# Substitutions in a minibinder against a Deinococcus CBS domain-containing protein

The site on this CBS domain-containing protein from Deinococcus posed a problem of mixed chemistry. Its largely helical surface set proline, leucine and tryptophan beside histidine and charged side chains, so a binder had to cover nonpolar patches without burying polar groups unpaired. The starting design was a 63-residue minibinder with three helices.

Target sequence: MLVHELMSAPAVVAPPSLSLPDAAHLMKSRGIRRLPVVDGSRLVGIVTDRDIREALPSKVSSLSPWEATTRLAAVSVQDVMRRSVLTTTADADARDAAHTLLHHRVGALPVIDDAGTVIGLLTVSDVLRDYARPAAAPGAPEARP

Starting binder: SAEAIARFLRNVAILTLYEPELKQILKDFIEKLEKSGVLSKEDAEAMMKLYEEYYEKFKREKQ

A model of the two together, with the target as the first chain:
């Protein structure tokens, strides 16, 4: 079983300059919690819904909502993203990719091609969805990848 | 300006999905401006209505 059989494609990505409120909206409207950050064709980081929540000034209750959201609008995904990103490839073994998710405690792996272009995203949810599929009937093609 | 206020309320609305306390914080802020005379009651109500419209829009968007 190969990564491309389970992955979400095409990947929903963010430019480095995307503001945090706009990243939050992109995540909500697409039903996703993680965005690979891509500069031109190059993967430069990953931003998550947790990164957005942690950027909110929850302990500074003296700030007005105007001040808080103005600061967040000035913050871009490149300012908060994780720059060290584990990746996988479309032809990688999906069980190996699932092990990488668990071992490194990451929720997603951007899937890159030979040129380094992000072509998809493999998430813990993608792996769980495949695991939850009904077993194939006897005599079904067992050579499925 | 009206455009800056709309952008502010839109941004608070989307971020409220991540931090629900932002709704009450906004409400308290608008009430403070109303009681101090900076906002009329009518304008305070209009601002809260616009915030609620953005929030409901974002809450309903497909996932």
């Amino acid at each position: 079983m190969l990564v491309h059989e389970l992955m979400s494609a095409p990947a929903v990505v963010a430019p480095p300059s995307l503001s945090l409120p706009d990243a939050a909206h992109l995540m909500k409207s697409r039903g996703i919690r993680r965005l690979p950050v891509v500069d031109g064709s190059r993967l430069v980081g990953i931003v998550t819904d947790r990164d957005i929540r942690e950027a909110l000034p929850s302990k500074v209750s003296s700030l007005s909502p105007w001040e808080a959201t103005t600061r967040l609008a000035a913050v871009s995904v490149q300012d908060v993203m994780r720059r060290s990103v584990l990746t996988t490839t479309a032809d990688a073994d999906a069980r190996d990719a699932a092990h990488t998710l668990l071992h490194h405690r990451v929720g997603a792996l951007p899937v890159i091609d030979d040129a380094g272009t992000v072509i998809g995203l493999l998430t813990v949810s993608d792996v769980l969805r495949d695991y939850a599929r009904p077993a194939a009937a006897p005599g079904a093609p067992e050579a499925r990848p | 300006s009206a455009e800056a206020i709309a952008r502010f309320l839109r941004n608070v609305a989307i971020l409220t999905l991540y931090e629900p306390e932002l709704k009450q914080i906004l409400k308290d802020f608008i009430e403070k401006l109303e009681k101090s005379g900076v906002l009329s009651k009518e304008d305070a109500e209009a601002m809260m209505k616009l915030y609620e419209e953005y929030y409901e829009k974002f809450k309903r968007e497909k996932q």

All structures and outcomes here came from computational modelling, and none was measured. Each variant was built on the template, the best design up to that point, and compared with it. All substitutions were in the binder.

## L15I+F58P

Binder L15, in helix 1, lay against target P21 and L56, while F58, in helix 3, rested on target H25. With L15I+F58P made, the binder was predicted to bind worse. No reliable complex emerged. Proline may have disrupted helix 3, but its effect could not be separated from that of isoleucine.

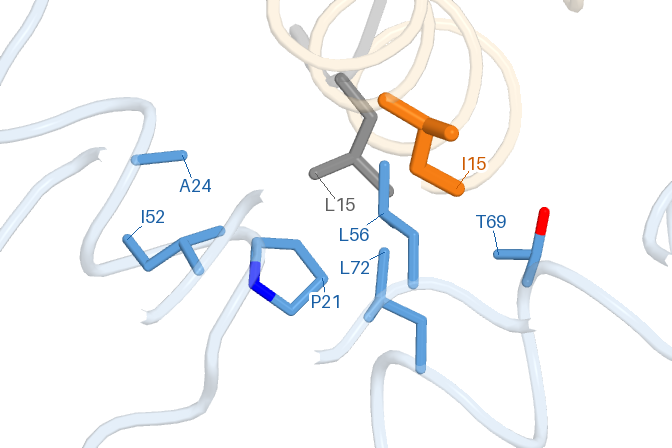
L15I near target P21, L56 and L72, with the old side chain gray, the new one orange and target residues blue. Throughout, dashed lines are the polar contacts of just the one model drawn; the text goes by what most predictions agree on, which may be fewer bonds.

## E61D

Binder E61, in helix 3, hydrogen-bonded to target H25 and touched target S29. Relative to the template, E61D gave a poorer predicted binder. Its placement was uncertain, but aspartate, one methylene shorter, may have failed to reach the histidine.

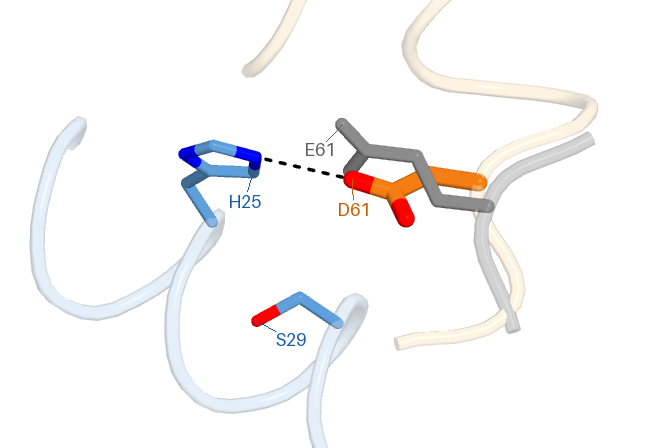
E61D beside target H25 and S29.

## L15V+Q63M

This pair replaced L15, which met target P21 and L56, and the terminal Q63, which met target K28 and G31. Under L15V+Q63M, the modelled interaction was disfavoured, and no dependable pose was found. Valine, like isoleucine, branches near the backbone and might have suited this helix less than leucine, though neither was tested alone.

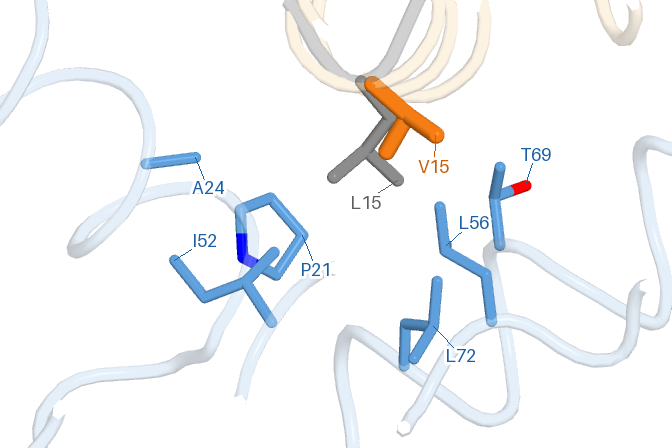
L15V laid onto the template's pose, near target P21, L56 and L72.

## N11L

Binder N11, in helix 1, sat against target P21. With N11L, predicted binding went down. The variant had no well-defined position, so contacts could not explain why a nonpolar side chain fared worse beside a proline ring.

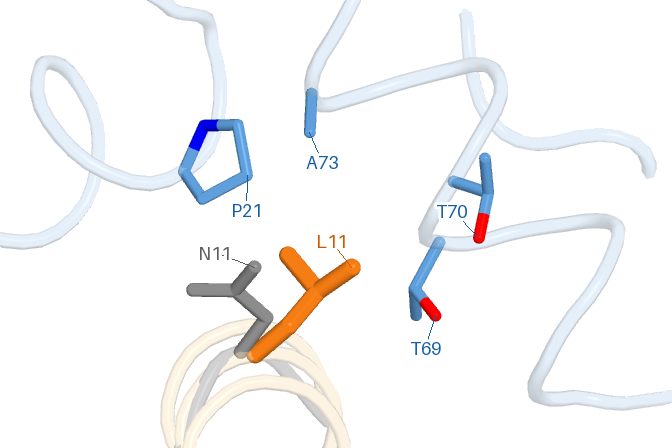
N11L laid onto the template's pose, near target P21, T69 and A73.

## I25R+F29V

In helix 2, binder I25 touched target P65, and F29 covered target S64 and P65. The I25R+F29V variant probably bound worse, according to the prediction. It could not be placed reliably. Adding a charge and removing a ring may together have thinned the nonpolar cover over the proline.

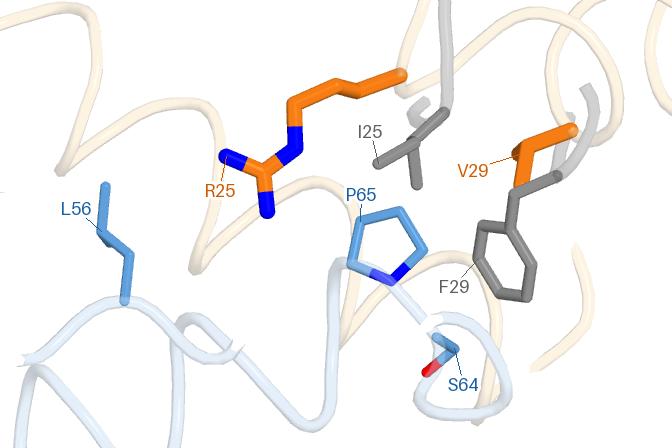
I25R+F29V laid onto the template's pose, with target L56, S64 and P65.

## N11M+K59D

Binder N11 contacted target P21, whereas K59, in helix 3, only grazed target K28. For N11M+K59D, computed binding deteriorated versus the template, leaving no trustworthy pose. Together with N11L, this suggested a preference for a small polar residue at position 11, although the charge reversal could also have mattered.

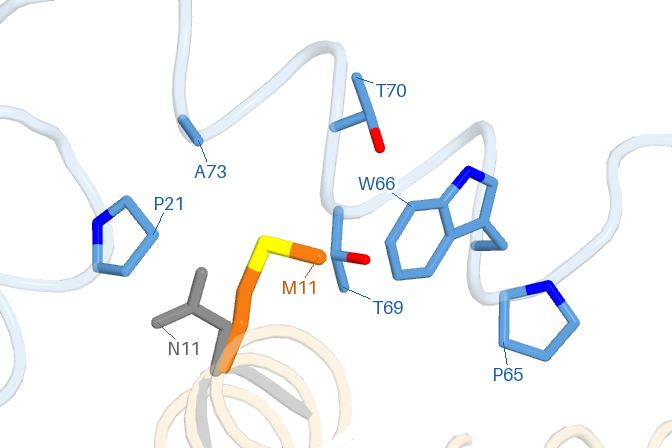
N11M laid onto the template's pose, near target P21, W66 and T69.

## K62F

Binder K62, at the end of helix 3, brushed the target stretch from K28 to G31. When K62F was made, the binder was expected to bind worse. Its contacts could not be assigned, but a bulky ring was plausibly a poor match for this polar edge. The starting design remained the template.

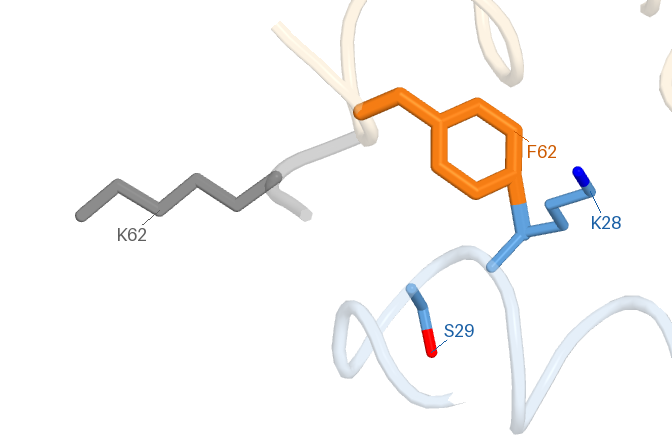
K62F beside target K28 and S29.

## F29W+K62S

Binder F29 lay on target S64 and P65, and K62 skimmed target K28 through G31. Relative to the template, F29W+K62S made a far better predicted binder, and both substitutions were carried forward.

W29 kept the old contacts and added target W66, while S62 settled against target K28. Binder A4 and I5 also reached target W66, and Y18 reached target K28. In exchange, binder I14 and L15 left target P21, and I25 left target P65. The larger indole may have anchored the proline and tryptophan patch, and losing lysine may have eased repulsion near target K28 and R30. Neither substitution was isolated, so neither could take the credit.

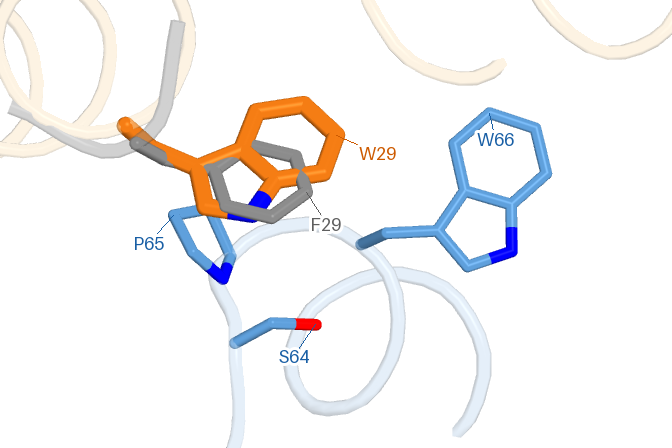
F29W with target S64, P65 and W66.

## L17R

Binder L17, in helix 1, leaned on target K28. Under L17R, the predicted interaction was strongly disfavoured. Arginine still touched that lysine but brought a like charge close to it, making repulsion the likely cause. Binder A4 and I5 lost target W66 and I14 lost target K28, although N11 gained target T69 and I25 regained target P65.

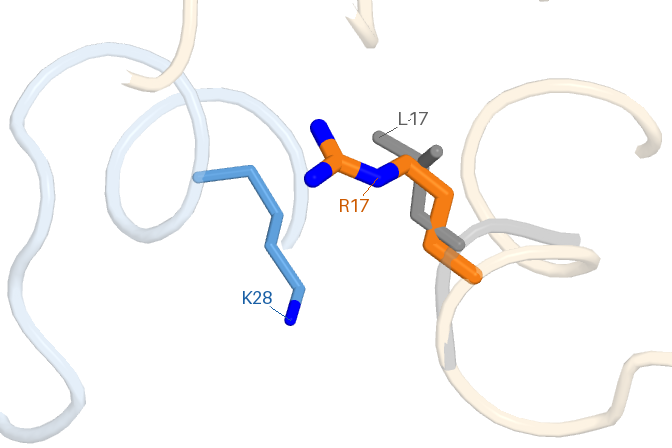
L17R beside target K28.

## Y18F+F58I

Binder Y18, in helix 1, sat among target A24, K28, D49, I52 and R53 and hydrogen-bonded to the backbone of that alanine. Binder F58 rested on target H25. With Y18F+F58I, modelled binding went down.

F18 kept the same neighbours without the hydrogen bond, I58 still met target H25, and binder I14 lost target K28. Either the missing hydroxyl or the loss of a ring against the histidine could have been responsible.

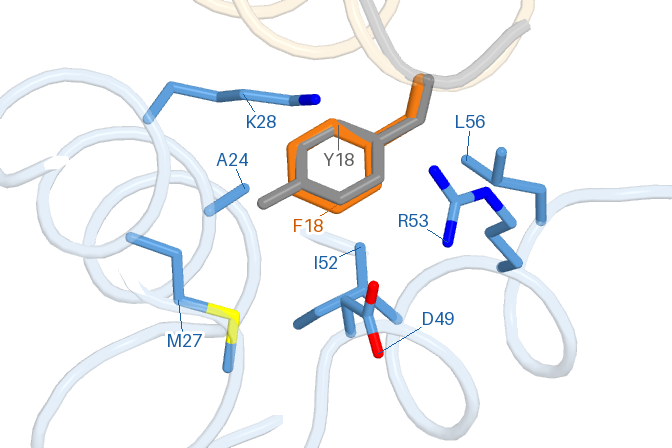
Y18F among target A24, K28, D49, I52 and R53.

## I5L+Y18L

Binder I5, in helix 1, touched target W66, and Y18 occupied the pocket between target A24 and R53. The I5L+Y18L variant probably bound about equally well, as modelled, and the template was kept.

L5 only grazed the tryptophan. Binder L18 retained target K28, I52 and R53 but lost target A24 and D49, along with the hydrogen bond. Binder I14 and L15 regained target P21, E19 gained target L56, and E21 lost target K59. The new packing may have offset the losses, suggesting that the hydrogen bond was dispensable in this setting.

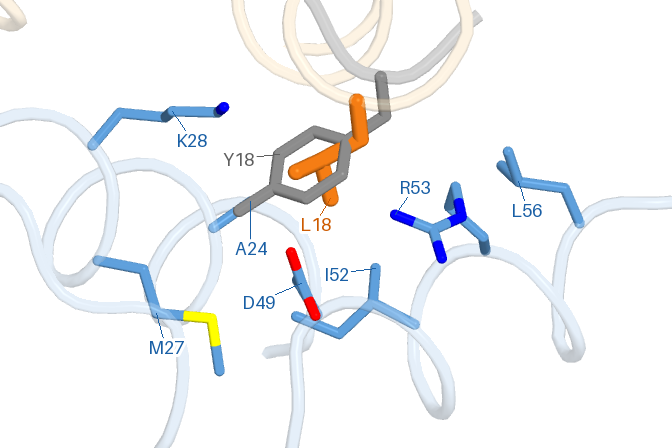
Y18L among target A24, K28, I52 and R53.

## V12D

Binder V12, in helix 1, lay against target T69. For V12D, predicted binding deteriorated sharply versus the template. No credible bound arrangement remained. A carboxylate is costly to strip of water, and it probably found no compensating partner here.

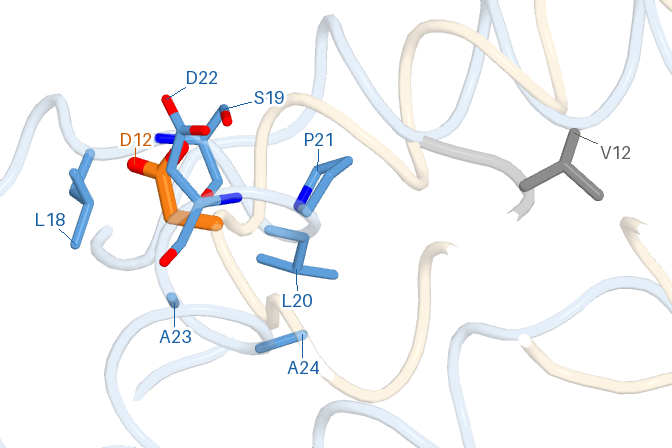
V12D laid onto the template's pose, with target residues L18 through A24.

## Y18F+E61R

Both original residues made hydrogen bonds, Y18 to the backbone of target A24 and E61 to target H25. Once Y18F+E61R was made, the binder was predicted to bind far worse, and its pose was unresolved. Phenylalanine lacked the hydroxyl, and arginine put positive charge near an already basic stretch of the target. Both could have contributed.

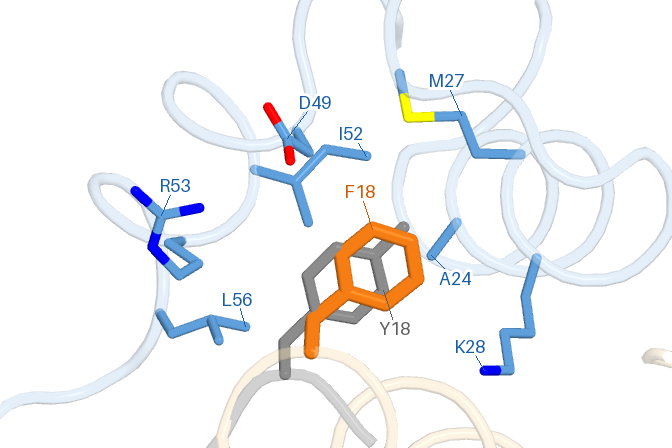
Y18F with target A24, M27, D49, I52 and R53.

## V12Y

The template still had V12 against target T69. Relative to it, V12Y gave a better predicted binder and became the new template. Y12 rested on target P65, while binder I14 lost target K28. Aromatic rings pack well against proline, which offered a likely reason for the gain from this single substitution.

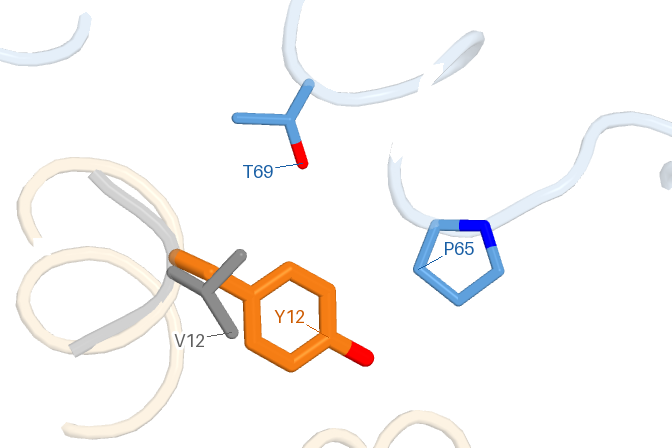
V12Y with target P65 and T69.

## L15S

Binder L15 now lay against target L56 and L72. Under L15S, the computed interaction was disfavoured. Serine scarcely reached either leucine. Binder Y18 gained a backbone hydrogen bond with target R53 and a contact with target L56, and L22 met target P57, but these apparently did not repay the lost hydrophobic packing.

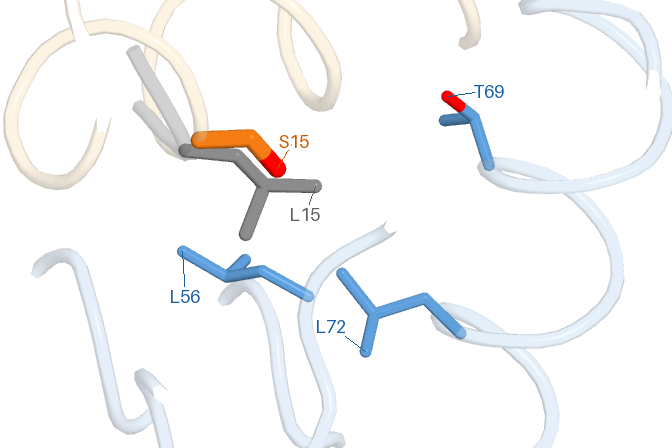
L15S with target L56, T69 and L72.

## Y12M+M47A

Binder Y12 covered target P65, while M47, in helix 3, had no lasting contact with the target. With Y12M+M47A, expected binding went down. M12 still touched the proline and A47 stayed out of the interface, so the contacts did not explain the drop. A flexible chain may have packed less well than a ring, or alanine may have loosened the binder's own fold.

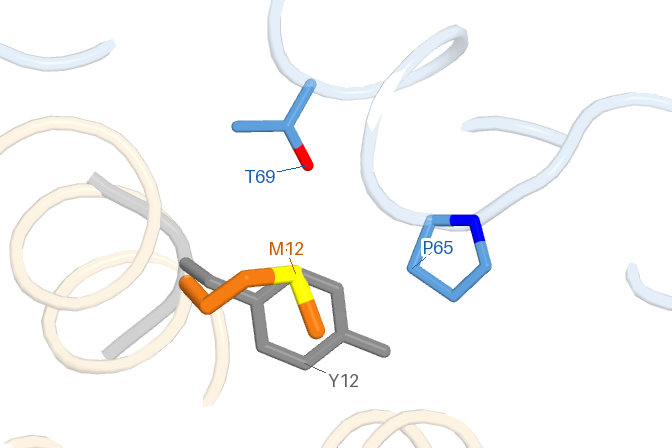
Y12M with target P65 and T69.

## L17W

Binder L17 again started against target K28. The L17W variant probably bound worse, going by the prediction. Tryptophan kept the same partner, leaving the cause unclear. Its bulk may have been awkward to accommodate.

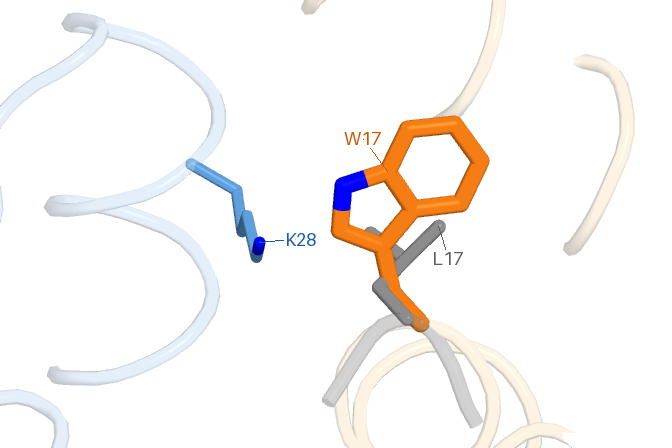
L17W beside target K28.

## V12Y+F29W+K62S

The best design in the series carried V12Y+F29W+K62S. It ranked far above the start in predicted binding, and its interface was modelled with confidence.

Final binder: SAEAIARFLRNYAILTLYEPELKQILKDWIEKLEKSGVLSKEDAEAMMKLYEEYYEKFKRESQ

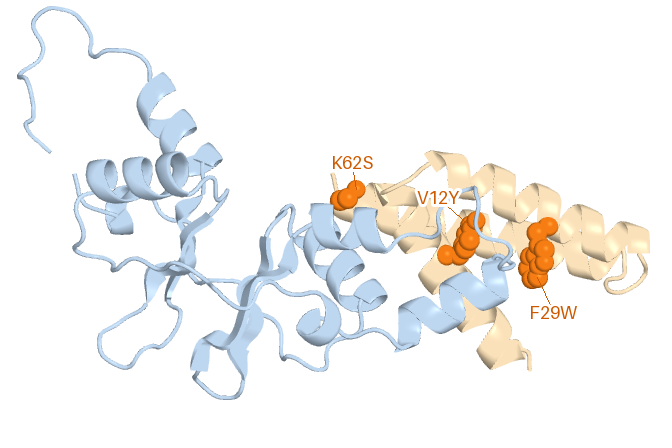
The whole final complex, with the target pale blue, the binder pale orange and the side chains that differ from the start as orange spheres.

## What the target wanted from a binder

The predictions favoured aromatic cover around target P65 and W66, supplied by binder F8, Y12 and W29 with I5 alongside. Of these, only Y12 was tested as a single gain, since W29 arrived with S62. Further along helix 1, they favoured leucine at position 15, against target L56 and L72, and at position 17, against target K28. Binder Y18 filled the pocket by target I52 and R53, although leucine served about as well when paired with I5L.

On the polar side, the favoured design kept N11 by target P21, the long acidic E61 and aromatic F58 by target H25, and the small neutral S62 by target K28. Binder R10 formed a salt bridge with target D22 and I14 touched target A24 and H25, but neither was varied.

The clearest things to avoid, as predicted, were an acid at binder position 12 and a positive charge at 17. Shortening the side chain at 15 or 61, placing a large ring at 17 or 62, and putting leucine at 11 also lowered predicted binding.